Biochemist: A phenylalanine on a strand of our target, a bacterial toxin, lies in the site this nanobody is modelled to cover.

The toxin sequence is: MIVWDEKKNIKLKLERNISFETVSDIILNKQYLDILDNPSRADQNLFVIEVNKYIYAVPFIIDKESNIVLKTIFPSRKLNKKYGGKND

The starting nanobody is: QVQLQESGGGLVQAGGSLRLSCATSTHKLNLYSMAWFRQAPGKEREFVAVLLWSNGNTDYANSVKNRFTISRDNAKNTVYLQMNSLKPEDTAVYYCAAELLGGLSSRPESFDNWGQGTQVTVSS

Predicted complex (target, then binder):
């Protein structure tokens, strides 16, 4: 199951015009580009996801009930250089 | 992609025990569900057991419940299948399988990484 904090989701919708619902659909359809270690948080991994031709990082954990807990969504210039535009 | 290598198969008398091992190539097993399947000649691949690495939850086929135990060793990145009270109908090639971000699925098409299998033969 994929879960998140709805207060954080509302902030993401307002401030970045992106949502955990959109990210959740991509994850469930296995359309993420990669899963990376989070170098700043050993207990977290990052989904690498393309939305509207831009690359986002999505930190997540797996909780004790084996839910995928999404933490936030942020655009990444570093990941956009690595994953963006490689096929064009 | 995770590499999986089964070991521990062999010939055993009915009523005996055997432990299979599945070595994995990744330290990220907390993102995986791990399973055992088996295939007898002329039959479809059959679910045996599944383990969700993150919380240790398991599920079993009814035919092996209370006789087989799936387990893990975090330090060795290894999944085990302890098989007790073996019967001739348990004779099969046993496969280890892994699904990234998986659940407790019993469907072989849910698993995207497979080992090459190890033969278990139970004589009557």
């Amino acid at each position: 199951m994929i879960v998140w904090d709805e207060k954080k989701n509302i902030k993401l919708k307002l401030e970045r015009n992106i949502s955990f619902e959109t990210v959740s659909d991509i994850i469930l359809n296995k359309q993420y580009l990669d899963i990376l270690d989070n170098p700043s948080r050993a207990d977290q991994n990052l989904f690498v996801i393309e939305v509207n031709k831009y690359i986002y990082a999505v930190p997540f954990i797996i909780d004790k009930e084996s839910n995928i807990v999404l933490k936030t969504i942020f655009p990444s210039r570093k990941l956009n250089k690595k994953y963006g535009g490689k096929n064009d | 992609q995770v590499q999986l290598q089964e070991s521990g198969g062999g010939l055993v008398q009915a009523g005996g025990s055997l432990r299979l091992s599945c070595a994995t190539s990744t330290h990220k097993l907390n993102l995986y569900s791990m399973a055992w399947f088996r295939q007898a000649p002329g039959k479809e691949r059959e679910f045996v057991a599944v383990l969700l690495w993150s919380n240790g939850n398991t599920d079993y086929a009814n035919s092996v419940k209370n006789r087989f135990t799936i387990s893990r060793d975090n330090a060795k990145n290894t999944v085990y299948l302890q098989m007790n009270s073996l019967k001739p109908e348990d004779t099969a090639v046993y496969y280890c399988a892994a699904e990234l971000l998986g659940g407790l699925s019993s469907r072989p098409e849910s698993f995207d990484n497979w080992g090459q299998g190890t033969q278990v033969t139970v004589s009557s």

Structural biologist: All structures and effects on binding here come from predictions, not laboratory measurements. Numbering runs sequentially along each chain, without an antibody scheme. Each variant is compared with the baseline, the best design so far.

Biochemist: If Leu52Trp and Ser110Ala are the only differences from the start, does binding stay the same?

Structural biologist: No, it is predicted to decrease. Leu52 in CDR2 grazes the toxin's Ser66, while Ser110 in CDR3 has no stable contact. The variant cannot be placed reliably. Tryptophan may be too bulky, but neither substitution can be blamed alone, and both are dropped.

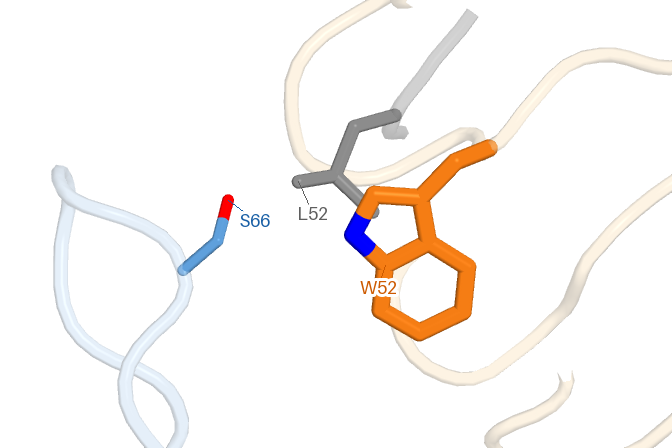
Leu52Trp beside the toxin's Ser66, with the old side chain gray, the new one orange and target residues blue. Dashes in these pictures mark polar contacts in a single prediction; a bond that most other predictions lack is treated as absent in the text.

Biochemist: Does Lys28Met, in CDR1, gain or lose affinity?

Structural biologist: Neither; predicted affinity is about level. Methionine cannot keep lysine's salt bridge to the toxin's Asp37, and the modelled complex is too uncertain to show whether anything compensates. The baseline stands.

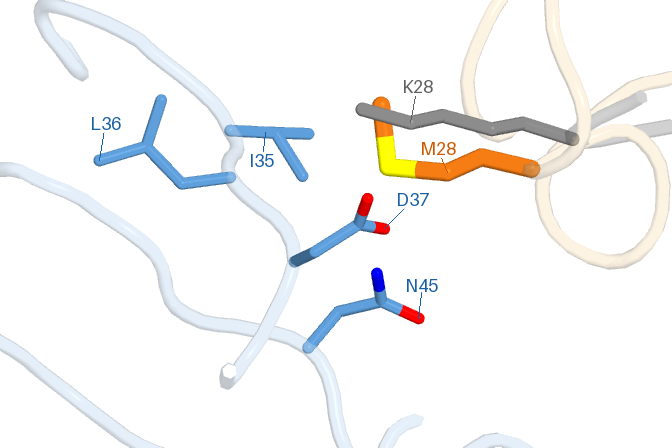
Lys28Met with the toxin's Ile35, Leu36, Asp37 and Asn45.

Biochemist: Is Asn55Asp, in CDR2, expected to keep, gain or lose binding?

Structural biologist: It is expected to lose binding, so Asn55 stays. Its amide hydrogen-bonds to the toxin's Ser66 and Lys64 backbone. The new contacts are unclear, but aspartate adds a charge and lacks the amide's hydrogen-bond donor, which may explain the loss.

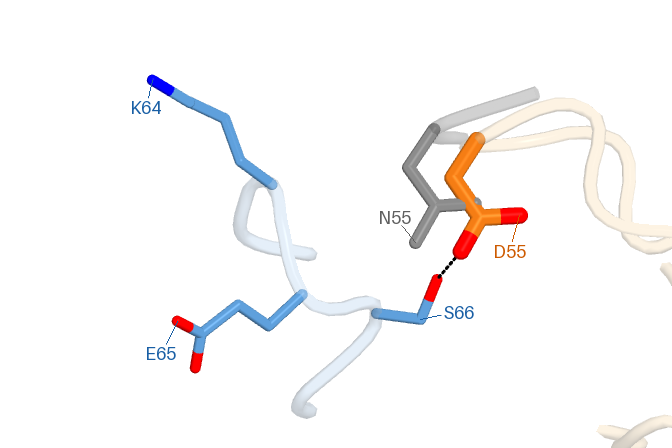
Asn55Asp near the toxin's Lys64, Glu65 and Ser66.

Biochemist: If we combine Lys28Thr and Asn55Ile, do we lose affinity?

Structural biologist: Yes, predicted affinity falls, and neither is kept. The pair removes the charge that meets the toxin's Asp37 and the amide that reaches its Lys64 and Ser66. No dependable arrangement emerges, and either loss could contribute.

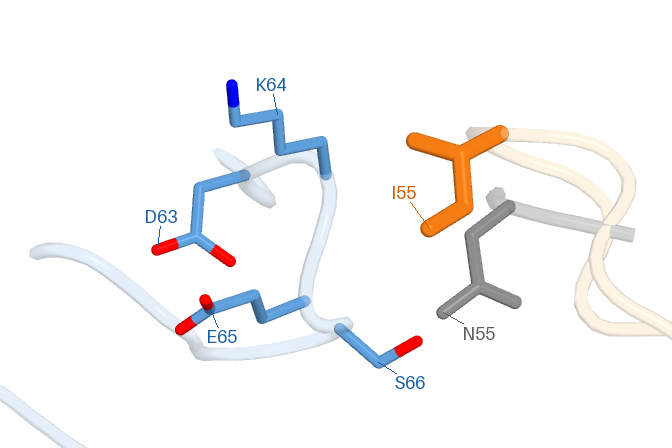
Asn55Ile with the toxin's Asp63, Lys64, Glu65 and Ser66.

Biochemist: Assume we introduce Leu52Ile. Is binding predicted to drop?

Structural biologist: No, it is predicted to stay about level. Both side chains only brush the toxin's Ser66, so moving a branch at constant size probably matters little. Leu52 remains.

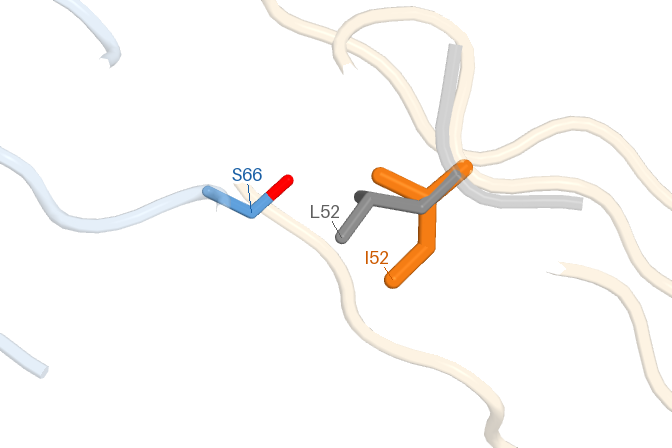
Leu52Ile next to the toxin's Ser66.

Biochemist: True or false: Trp53Tyr, in CDR2, outperforms the baseline.

Structural biologist: False, they roughly tie in the prediction. Trp53 has no persistent contact, whereas tyrosine rests against the toxin's Ile62 and Ser66 and hydrogen-bonds to the latter's backbone. The nanobody's Glu99 and Leu100 gain packing against the toxin's Lys30 and Tyr32, respectively, but its Leu31 leaves the toxin's Phe60. These changes may cancel, and the baseline is unchanged.

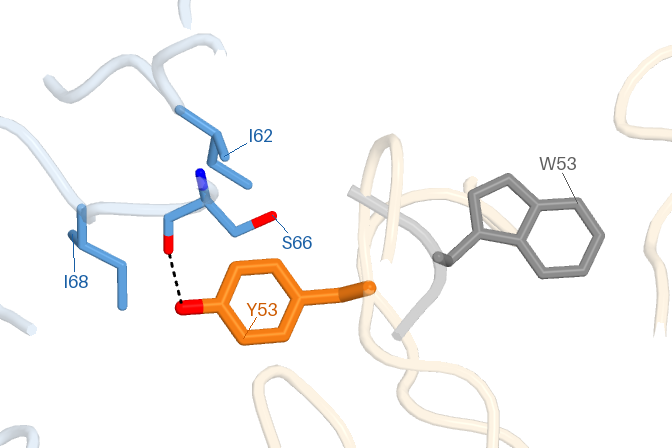
Trp53Tyr with the toxin's Ile62, Ser66 and Ile68, the old binder laid onto the new pose.

Biochemist: With Leu101Phe as the only difference, does binding remain the same?

Structural biologist: No, predicted binding increases. In CDR3, Leu101 lies against the toxin's Tyr32, Ile35, Phe47 and Ile68. Phenylalanine gives up Tyr32, keeps the others and reaches the toxin's Phe60 and Ile62. Its broad, nonpolar ring seems to cover these hydrophobic strands better. Phe101 enters the baseline.

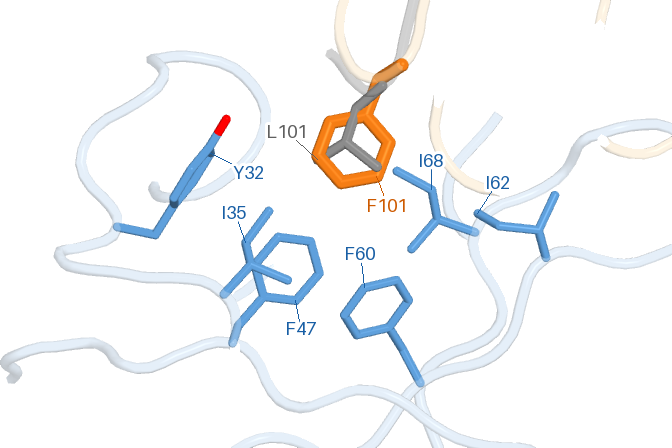
Leu101Phe among the toxin's Tyr32, Ile35, Phe47, Phe60, Ile62 and Ile68.

Biochemist: Does Phe101Arg gain or lose affinity against that baseline?

Structural biologist: It loses a great deal of predicted affinity, so Phe101 stays. There is no trustworthy placement, but arginine would put a charge among the toxin's isoleucines and phenylalanines, where shedding its water is probably costly.

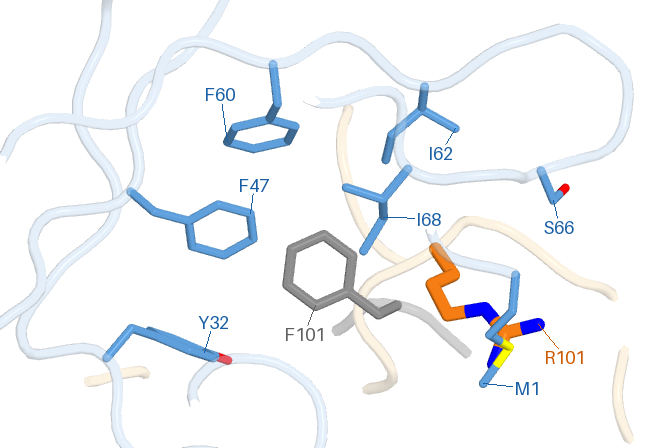
Phe101Arg with toxin residues including Phe47, Phe60, Ile62 and Ile68.

Biochemist: With Phe101 present, should Lys28Met keep, gain or lose binding?

Structural biologist: It is expected to gain, and Met28 is carried forward. The salt bridge to the toxin's Asp37 gives way to packing along its Ile35, Leu36 and Asp37, a stretch that may suit a flexible, nonpolar chain. The toxin's Asn45 also gains a hydrogen bond from the nanobody's Asn30 and packing from its Leu31. Since this substitution is neutral in the starting design, its benefit appears to depend on Phe101.

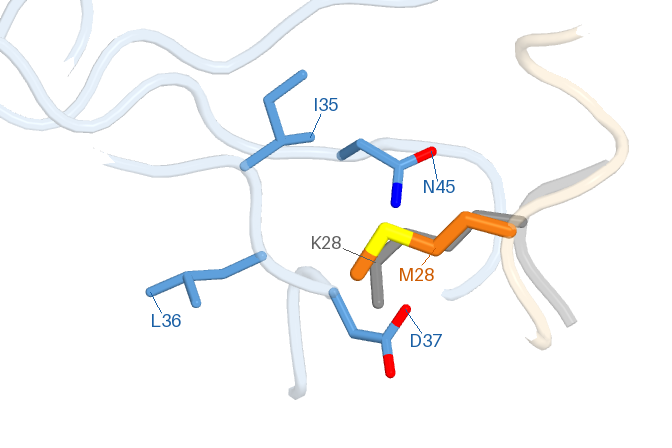
Lys28Met alongside the toxin's Ile35, Leu36, Asp37 and Asn45.

Biochemist: If we make Asn30His and Leu31Thr in CDR1, do we lose affinity?

Structural biologist: Yes, computed affinity falls sharply, and both are discarded. Asn30 hydrogen-bonds to the toxin's Asn45, while Leu31 sits against the toxin's Asn45, Phe60 and Ile62. Histidine could disturb that bond, and the shorter, polar threonine could forfeit packing, but the new geometry is uncertain and their effects cannot be separated.

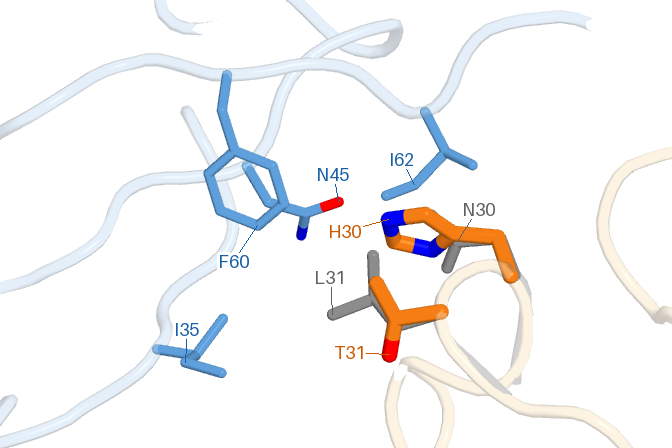
Asn30His and Leu31Thr with the toxin's Ile35, Asn45, Phe60 and Ile62, the variant laid onto the earlier pose.

Biochemist: Suppose we introduce Phe101Trp. Is binding predicted to drop?

Structural biologist: Yes, it is predicted to drop steeply, and Phe101 is retained. The variant has no convincing fit. Tryptophan's larger ring system may overfill the space phenylalanine occupies between the toxin's Ile35, Phe47 and Ile68.

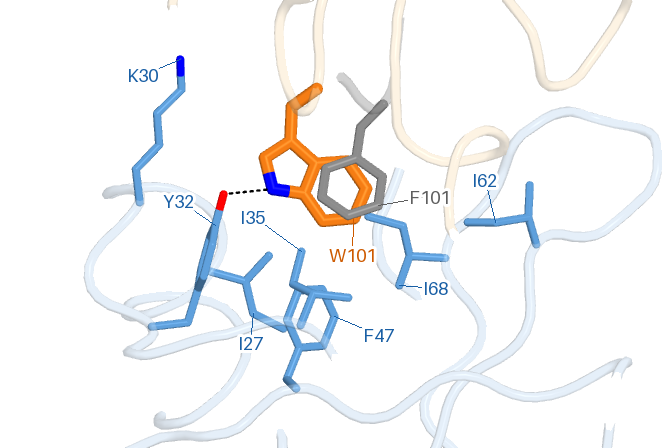
Phe101Trp with toxin residues including Tyr32, Ile35, Phe47 and Ile68.

Biochemist: True or false: Leu31Gly with Leu52Arg beats the baseline.

Structural biologist: False, it is predicted to do far worse and is set aside. Glycine removes the side chain that meets the toxin's Asn45, Phe60 and Ile62, while arginine brings bulk and charge near its Ser66. Either could be responsible, and the variant's position is unresolved.

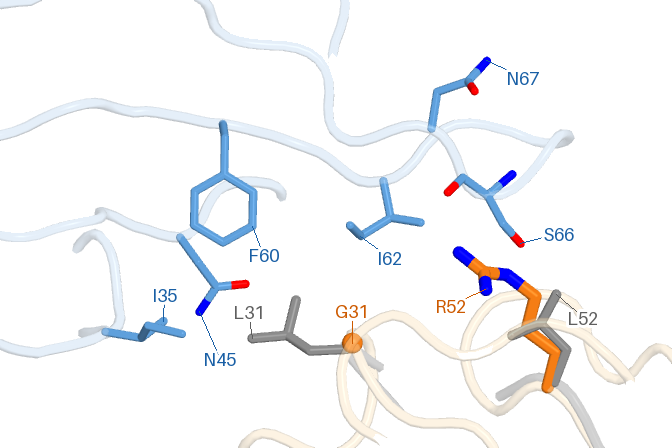
Leu31Gly and Leu52Arg near the toxin's Asn45, Phe60, Ile62 and Ser66, the variant laid onto the earlier pose.

Biochemist: If Glu99Val, in CDR3, is the sole change, is binding the same?

Structural biologist: No, modelled binding decreases, so Glu99 stays. It forms a salt bridge with the toxin's Lys30 in the starting design, but has no consistent contact in this baseline, and neither does valine. The contacts do not explain this result.

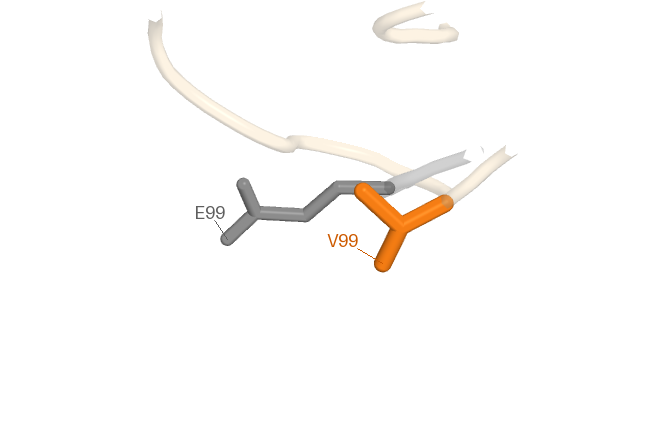
Glu99Val, with no toxin residue close enough to be drawn.

Biochemist: On the baseline carrying Met28 and Phe101, does Trp53Tyr gain or lose affinity?

Structural biologist: It loses predicted affinity, and the baseline holds. Unlike tryptophan, tyrosine meets the toxin's Ile62 and Ser66, hydrogen-bonding with the latter. The nanobody's Glu99 and Asp112 gain salt bridges to the toxin's Lys30, and its Leu100 settles against the toxin's Tyr32. However, the nanobody's Asn30 and Leu31 lose the toxin's Asn45, and Leu31 also loses the toxin's Ile62. Those CDR1 losses may outweigh the gains.

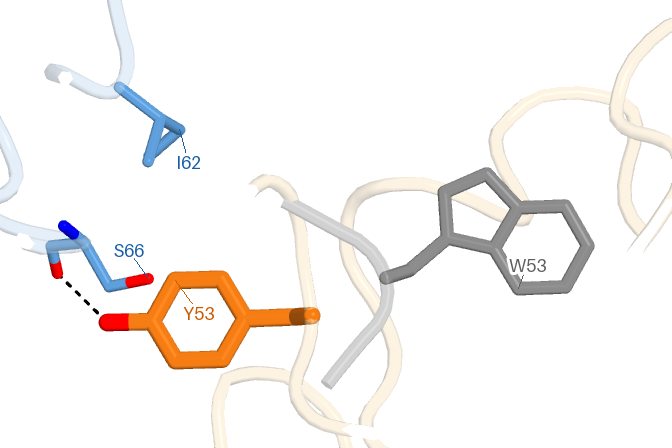
Trp53Tyr beside the toxin's Ile62 and Ser66, the old binder laid onto the new pose.

Biochemist: Would you expect Leu100Phe, in CDR3, to keep, gain or lose binding?

Structural biologist: It is predicted to lose heavily, so Leu100 remains. Leucine only skims the toxin's Tyr32 and Ile35. A rigid ring might crowd them or the nanobody's neighbouring Phe101, though no reliable structure supports that guess.

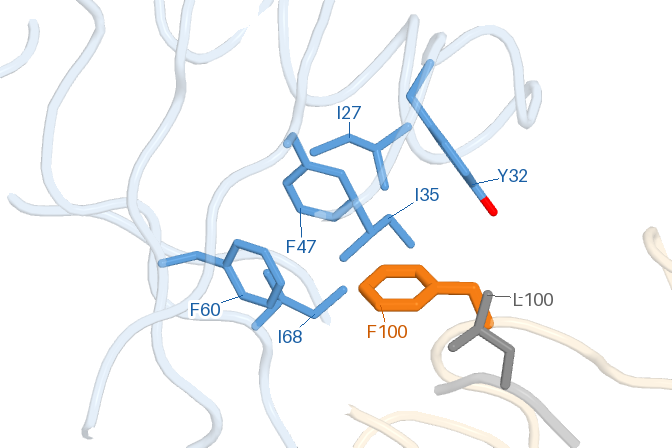
Leu100Phe with toxin residues including Tyr32, Ile35 and Phe47.

Biochemist: If we make Trp53Tyr and Ser54Gly together, do we lose affinity?

Structural biologist: No, we gain predicted affinity, and both are kept. Where tryptophan has no lasting contact, Tyr53 lies against the toxin's Ile62 and Ser66 and forms hydrogen bonds with Ser66 involving both backbones. Gly54, like serine, touches those residues only lightly. The nanobody's Asn55 gains hydrogen bonds to that same Ser66, and its Glu99 regains the toxin's Lys30. In exchange, CDR1 loses contacts with the toxin's Asn45, and Phe101 leaves the toxin's Ile62. Because Trp53Tyr alone does worse on this baseline, glycine makes the difference here, perhaps by letting the loop bend more freely. No variant shows its effect without tyrosine.

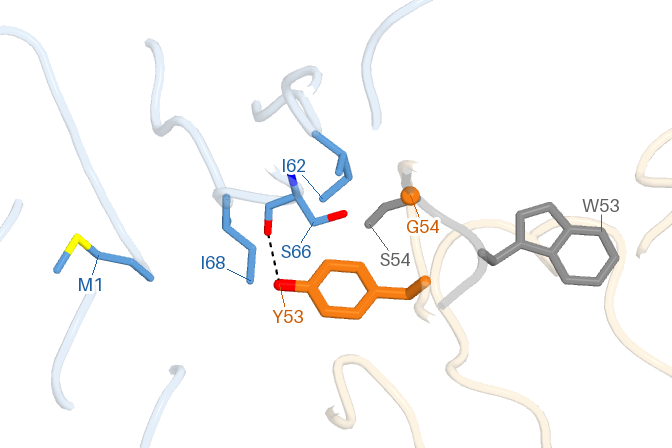
Trp53Tyr and Ser54Gly with the toxin's Met1, Ile62, Ser66 and Ile68, the old binder laid onto the new pose.

Biochemist: Which design is best overall?

Structural biologist: The one carrying Lys28Met, Trp53Tyr, Ser54Gly and Leu101Phe. It is predicted to bind far better than the start, with a confidently modelled interface.

Its sequence is: QVQLQESGGGLVQAGGSLRLSCATSTHMLNLYSMAWFRQAPGKEREFVAVLLYGNGNTDYANSVKNRFTISRDNAKNTVYLQMNSLKPEDTAVYYCAAELFGGLSSRPESFDNWGQGTQVTVSS

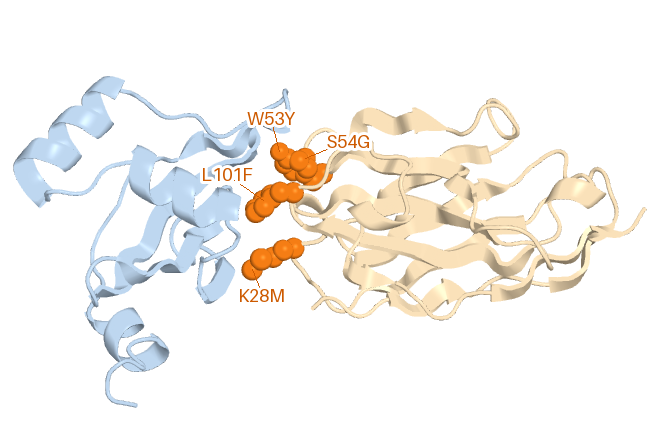
The whole final complex, with the toxin pale blue, the nanobody pale orange and side chains that differ from the start as orange spheres.

Biochemist: What does this target want from a binder?

Structural biologist: The predictions favor phenylalanine at nanobody position 101, against the toxin's Ile35, Phe47, Phe60 and Ile68. Nonpolar side chains extend that packing: Met28 along the toxin's Ile35 to Asp37, Leu31 on its Phe60 and Ile62, and Leu100 on its Tyr32 and Ile35.

For polar contacts, they favor Tyr53 paired with Gly54 beside the toxin's Ser66, and Asn55 bonding to the toxin's Ser66 and Lys64 backbone. The nanobody's acidic Glu99 and Asp112 meet the toxin's Lys30, and its His27 hydrogen-bonds to the toxin's Asp37, although no variant probes His27 or Asp112.

They disfavor arginine or tryptophan at nanobody position 101, phenylalanine at 100, aspartate at 55 and valine at 99. Shrinking Leu31 or enlarging Leu52 also looks risky, though that evidence comes only from paired substitutions.